Tuning a nanobody against a SiaC family protein

The starting design is a 121-residue nanobody that rests its three binding loops, CDR1, CDR2 and CDR3, on a mostly helical surface. Its target is a SiaC family regulatory phosphoprotein domain-containing protein from unclassified Bacteroidota.

Target sequence: MNAQIIEPTIQTPYICFDPHNNKFEISGKSLPEDADEFYKPLIKWLENYKKNPNKETNFNIKLDYYNTSSARYINTIIKVLANLSLTHKVKIFWYYREIDEDMQLMGEGYSESTGVDFELVEI

Starting design: QVQLVESGGGLVQAGDSLRLSCAASGLNFRYYSIGWFRQAPGREREFVASIFGTGKINYGTDSVKGRFAISRDNAKNTMYLQMNSLKPEDTAVYYCAADLVPELSLDADYWGQGTQVTVSS

Predicted complex (target, then binder):
Amino acid sequence: MNAQIIEPTIQTPYICFDPHNNKFEISGKSLPEDADEFYKPLIKWLENYKKNPNKETNFNIKLDYYNTSSARYINTIIKVLANLSLTHKVKIFWYYREIDEDMQLMGEGYSESTGVDFELVEI
Amino acid sequence: QVQLVESGGGLVQAGDSLRLSCAASGLNFRYYSIGWFRQAPGREREFVASIFGTGKINYGTDSVKGRFAISRDNAKNTMYLQMNSLKPEDTAVYYCAADLVPELSLDADYWGQGTQVTVSS
Repeated sequence: MNAQIIEPTIQTPYICFDPHNNKFEISGKSLPEDADEFYKPLIKWLENYKKNPNKETNFNIKLDYYNTSSARYINTIIKVLANLSLTHKVKIFWYYREIDEDMQLMGEGYSESTGVDFELVEI
Repeated sequence: QVQLVESGGGLVQAGDSLRLSCAASGLNFRYYSIGWFRQAPGREREFVASIFGTGKINYGTDSVKGRFAISRDNAKNTMYLQMNSLKPEDTAVYYCAADLVPELSLDADYWGQGTQVTVSS
């Protein structure tokens, strides 16, 4: 399965979905004008990845900022990964800045509600 | 299973106050954005107010800001909407909603059944 790599912009995060190198990352700022256009292909990529996934998936979520529509898609990505975790090993690294209480609580809530192996990383 | 149950609706006169309650079971409000939407007959459901686990509050339109106050009691797993200076245009079914996303939207995972508020002139 081909890697999905998107360079960051002022409004959109870095994306690296690379099964061959076992590297999965969303990082930076997520403020797209059209979150559907940006994220739907990524969701579709992840749904296809689930058909023949790596034995272990280590997924890094390191978002500095996000708008509401991006947060909805991050929620969807977490749900896709939770579904994968029923059959394969999945670990989510959730990064939050010490001052960002909202991001910390969001990660804690996802960890508690999904049961996926979350590592909450203070930065 | 998650349940959200609204109460406190009713028929009131313009200028009156009402307090709506939303009691949750099966989830911990600490992690959730919780809030209110309303829907008048023939109209789309609209955002009224929300409060996140950190205490961050959002209000929908300027017409509700300053008249409505959202609060929560995490020990009772209950959220409140204090509605003051009610107007006929506030007439709607009020729905409680909850989601893990910090900003509540129409895509929220959990919804109550709604409580009717009717404001007569």

Every verdict on binding here is a prediction, with structures and outcomes alike computed rather than measured. Residues are numbered sequentially along each chain, without an antibody numbering scheme.

In CDR1, Tyr31 lies across target Leu105, Glu108, Gly109 and Glu112. In CDR2, Phe52, Thr54 and Lys56 gather around target Asp102. CDR3 sets Leu100, Val101 and Pro102 against the helices, while its Glu103 hydrogen bonds to target Thr68 and its Asp99 and Asp109 pair with target Arg72 and Lys79, respectively.

Trial 1 makes Tyr31→Gly and Thr54→Asn, which at a first pass seem to hurt predicted binding badly. The variant has no reliable pose. Glycine removes the ring that covered the target helix, and asparagine alters a hydrogen-bonding partner of target Asp102, so either could be responsible.

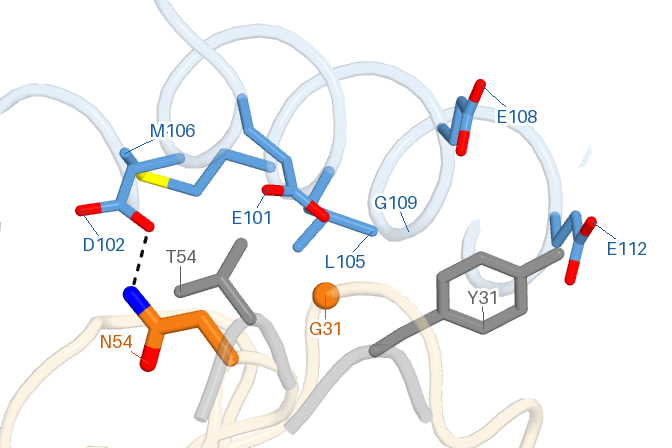
Tyr31→Gly and Thr54→Asn near target Asp102, Leu105 and Gly109, with old side chains gray, new ones orange and target residues blue. In every panel, a dashed line is a polar contact in that particular model; the text counts only contacts that most of the models share.

Trial 2 pairs Tyr31→Asp with Glu103→Gly, and the prediction, in short, is far worse. Again no placement can be trusted. Aspartate would bring negative charge near target Glu108 and Glu112, while glycine removes the side chain that met target Thr68.

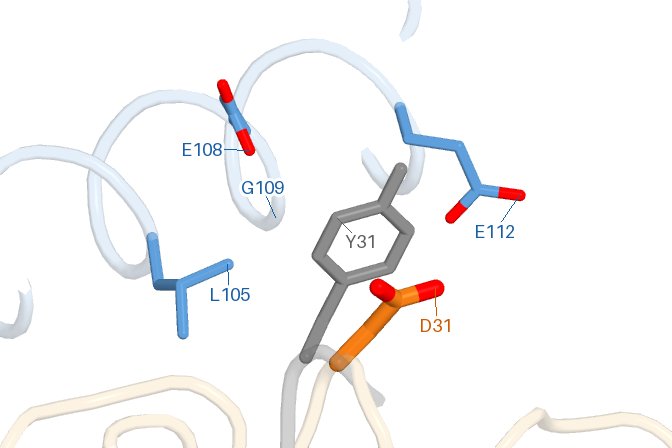
Tyr31→Asp laid onto the earlier pose, beside target Leu105, Glu108, Gly109 and Glu112.

In trial 3, the likely effect of Arg30→Leu, Leu100→Ile and Asp109→Ile is weaker predicted binding. Leu30 trades a salt bridge with target Glu108 for contact with target Leu105. Ile100 keeps target Tyr110 but loses Gly109, and Ile109 only grazes target Lys79, where aspartate made a salt bridge. The added hydrophobic contact apparently does not repay these losses.

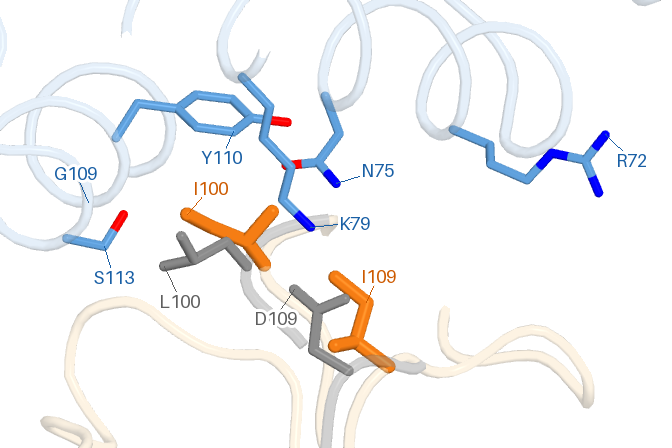
Leu100→Ile and Asp109→Ile with target Asn75, Lys79, Gly109 and Tyr110.

For the Arg30→Lys and Tyr32→Leu variant of trial 4, modelled binding stays about the same. Lys30 gives up the salt bridge to target Glu108 and just brushes Leu105, while Leu32 loses a faint contact with target Ser113. Neither original interaction looks essential. The starting design remains the best design so far.

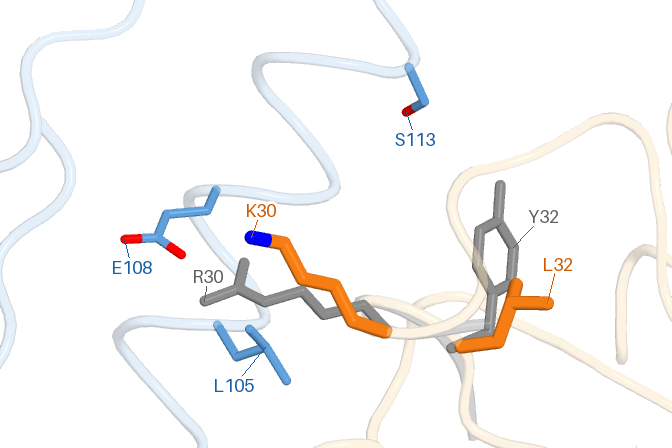
Arg30→Lys and Tyr32→Leu with target Leu105, Glu108 and Ser113.

In trial 5, the Leu100→Gly and Ser105→Ile form of the binder is predicted to grip less tightly. No dependable pose emerges. Ser105 had hardly reached target Arg72, whereas Leu100 lay against target Gly109 and Tyr110, so losing the leucine is a plausible, though unproven, cause.

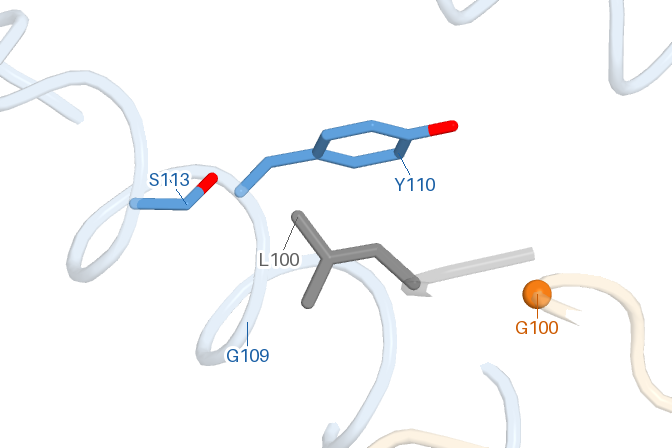
Leu100→Gly beside target Gly109, Tyr110 and Ser113.

Trial 6 combines Tyr31→Asn, Val101→Leu and Ser105→Gln, which seem to hurt computed binding. Asn31 hydrogen bonds to target Glu108 and the backbone of Leu105 but no longer reaches Glu112, and binder Arg30 loses its salt bridge. Leu101 lets go of target Asn75, while Gln105 settles against target Arg72. Other contacts appear too, yet the gains may not replace the broad face of an aromatic ring.

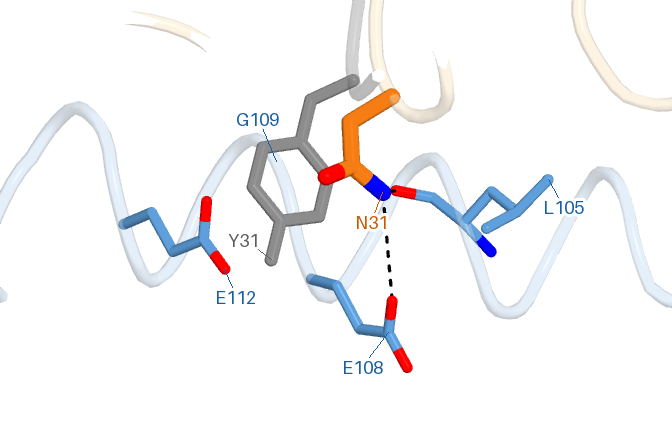
Tyr31→Asn with target Leu105, Glu108, Gly109 and Glu112.

Trial 7 makes Arg30→Lys and Glu103→Gln, and the prediction is, in a word, better. Lys30 leans on target Leu105 instead of pairing with Glu108. Gln103 keeps the packing and hydrogen bond that glutamate made with target Thr68, whose hydroxyl needs no charged partner. These contacts do not clearly explain the gain. Both mutations are carried forward.

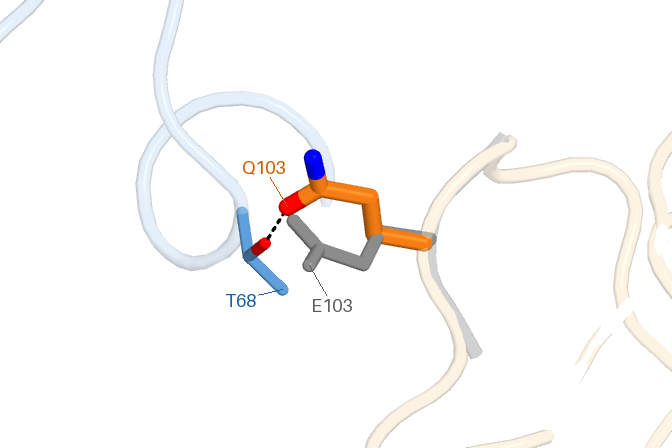
Glu103→Gln beside target Thr68.

In trial 8, the expected effect of Tyr31→Gln and Thr54→His is much weaker binding than in the best design so far. Gln31 retains target Glu108 and Gly109 but loses Leu105 and Glu112. His54 hydrogen bonds to target Glu101 and leaves Asp102. Binder Lys30 also loses its packing, and the salt bridge to target Arg72 passes from binder Asp99 to Asp107. Reduced helix coverage and the departure from Asp102 could both contribute.

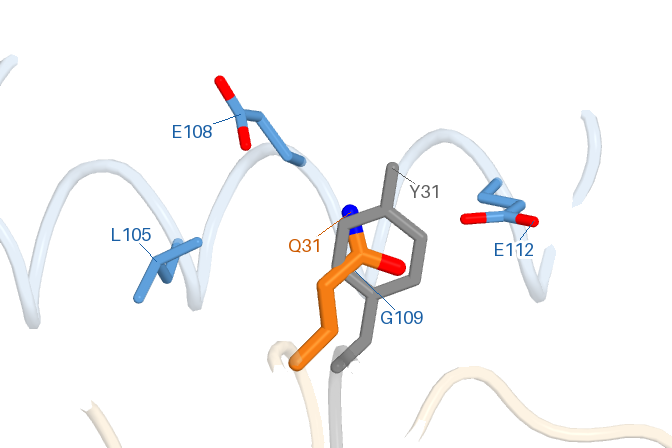
Tyr31→Gln with target Leu105, Glu108, Gly109 and Glu112.

For the Tyr31→Asp, Phe52→Tyr and Pro102→His variant of trial 9, predicted binding deteriorates sharply. With no reliable pose, the reasons are conjecture. Aspartate again faces an acidic stretch, tyrosine adds a hydroxyl near target Asp102, and histidine replaces a rigid, compact residue that sat on target Met106.

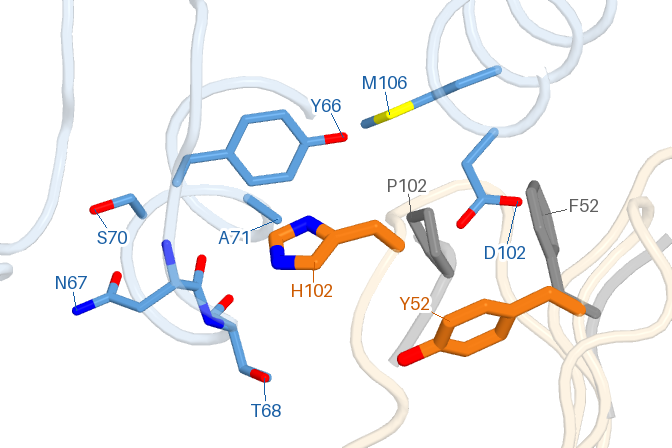
Pro102→His and Phe52→Tyr laid onto the earlier pose, near target Tyr66, Thr68, Asp102 and Met106.

In trial 10, the Phe52→Ser, Asn58→Asp and Gln103→Glu form is predicted to grip the target more tightly. Ser52 gives up the ring's contacts with target Asp102 and Leu105, and position 58 has no lasting contact before or after. The restored Glu103 holds target Thr68 as glutamine did, so neither charge state is clearly preferred there.

Elsewhere, binder Lys30 and Thr54 leave target Leu105, while binder Asp109 gains a salt bridge to target Arg72 and a hydrogen bond to Asn75. These polar links may account for the gain, but no single mutation can be credited. All three enter the best design so far.

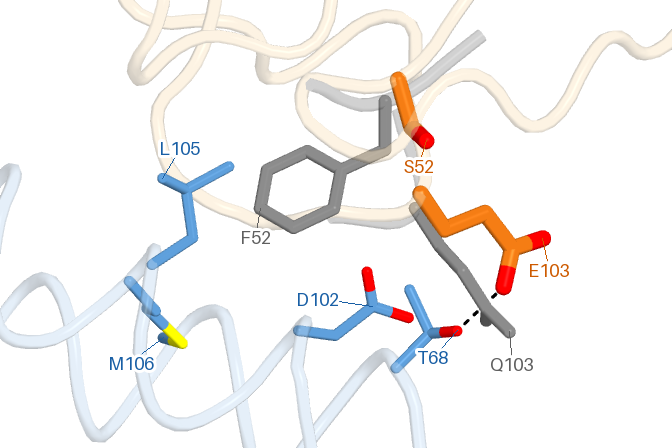
Gln103→Glu and Phe52→Ser with target Thr68, Asp102, Leu105 and Met106.

Trial 11 makes Tyr32→Asn and Glu103→Ser, which seem to hurt modelled binding greatly. Asn32 loses the light touch on target Ser113. Ser103 still meets target Thr68 but makes no hydrogen bond, perhaps because it is shorter than glutamate or glutamine. The salt bridge from binder Asp109 to target Arg72 also disappears, and new packing of binder Pro102 on target Tyr66 does not compensate.

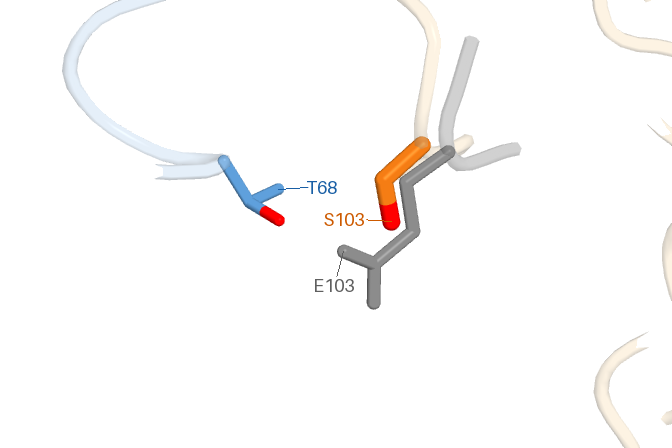
Glu103→Ser beside target Thr68.

Trial 12 combines Gly53→Tyr, Pro102→Glu and Asp107→Ile, and the computed result sums up as far worse. The binder has no convincing placement. Tyrosine may crowd the spot where glycine skimmed target Leu105, and glutamate would put a charge near target Met106 and Asp102. Isoleucine might also disturb the backbone hydrogen bond between binder position 107 and target Arg72.

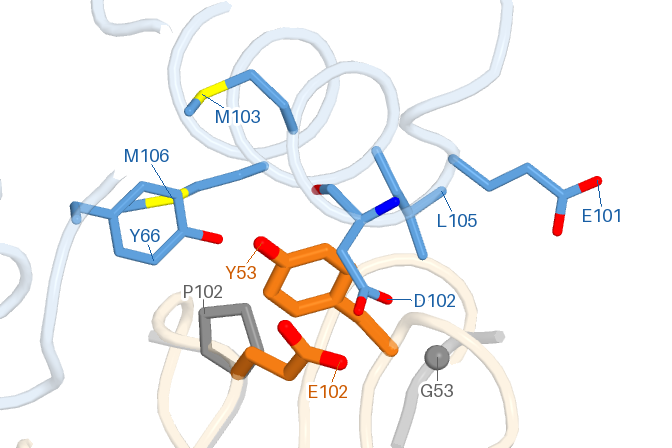
Gly53→Tyr and Pro102→Glu laid onto the earlier pose, near target Tyr66, Asp102, Leu105 and Met106.

In trial 13, the likely effect of Tyr31→Ala and Asp107→Val is that predicted binding gets much weaker. The pose is again uncertain. A methyl group cannot span the target helix from Leu105 to Glu112 as tyrosine did, although the valine near target Arg72 may share the blame.

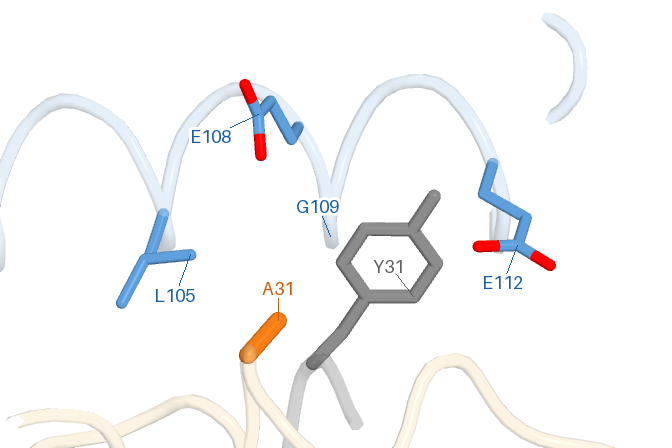
Tyr31→Ala with target Leu105, Glu108, Gly109 and Glu112.

For the Tyr32→Pro and Leu100→Phe variant of trial 14, binding is expected to deteriorate steeply. Phe100 keeps leucine's partners, adds target Met106 and Ser113, and makes a backbone hydrogen bond with Tyr110. Further contacts form elsewhere, but binder Val101 loses target Asn75 and binder Asp109 loses its salt bridge to Arg72. Pro32 has no stable contact and may distort the loop beside Tyr31. More contacts need not mean a better prediction.

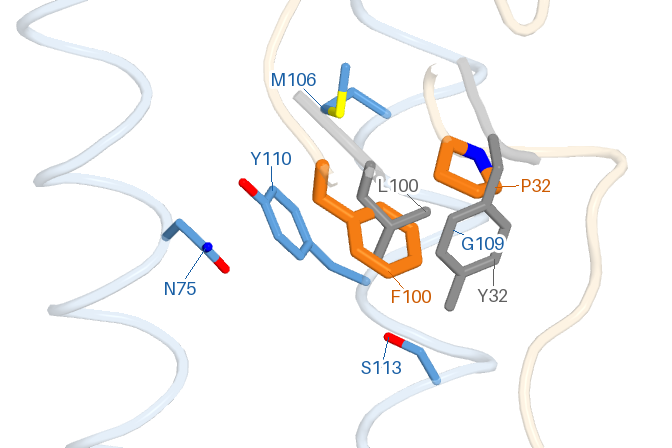
Leu100→Phe and Tyr32→Pro with target Met106, Gly109, Tyr110 and Ser113.

In trial 15, the Thr54→Ser and Leu106→Ser form is modelled to grip more tightly. Ser54 keeps its contact with target Glu101 and its hydrogen bond to Asp102, and adds a backbone hydrogen bond to that aspartate. Binder position 106 makes no lasting contact in either form.

The pose shifts, so that binder Ser52 and Gly53 also hydrogen bond to target Asp102, and binder Leu100 gains a backbone hydrogen bond with target Tyr66. In exchange, binder Asp99 loses its salt bridge to target Arg72, and Val101 leaves target Ala71 and Arg72. Smaller side chains may let the loops settle differently, though either mutation could drive the shift. Both are kept.

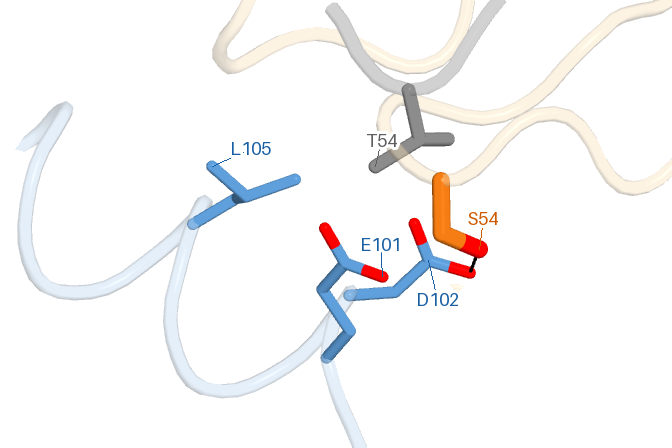
Thr54→Ser with target Glu101, Asp102 and Leu105.

This last variant is the best overall, with a confidently modelled interface and far better predicted binding than the start. It carries Arg30→Lys, Phe52→Ser, Thr54→Ser, Asn58→Asp and Leu106→Ser.

Final design: QVQLVESGGGLVQAGDSLRLSCAASGLNFKYYSIGWFRQAPGREREFVASISGSGKIDYGTDSVKGRFAISRDNAKNTMYLQMNSLKPEDTAVYYCAADLVPELSSDADYWGQGTQVTVSS

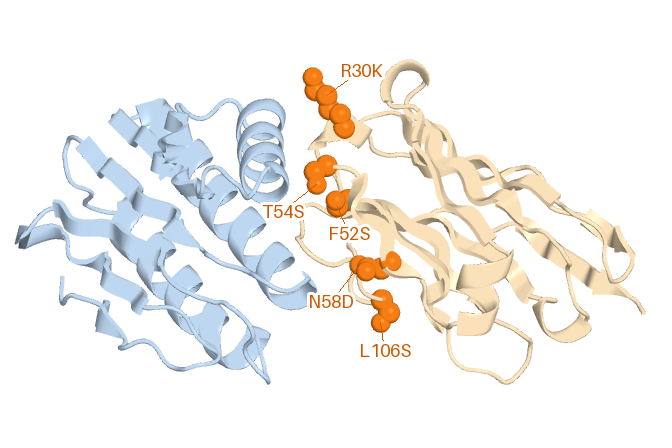
The final complex, with the target pale blue, the binder pale orange and side chains that differ from the start as orange spheres.

The predictions favor a binder that covers the target helix around Gly109 with the aromatic Tyr31 and the medium-sized, hydrophobic Leu100, and sets the compact Val101 and Pro102 against target Tyr66, with the proline also on Met106. Around target Asp102 they favor small hydrogen-bonding residues, Ser52, Gly53 and Ser54, backed by the positive Lys56. Binder position 103 suits a long polar side chain, glutamate or glutamine, near target Thr68, and in the final pose its glutamate also reaches target Tyr65. The acidic binder Asp109 complements target Arg72.

The predictions disfavor variants with smaller or acidic residues at binder position 31, glycine, isoleucine or phenylalanine at 100, histidine or glutamate at 102, or short residues at 103. Each of these came with other mutations, so they are patterns rather than isolated effects, and the best supported is to keep Tyr31.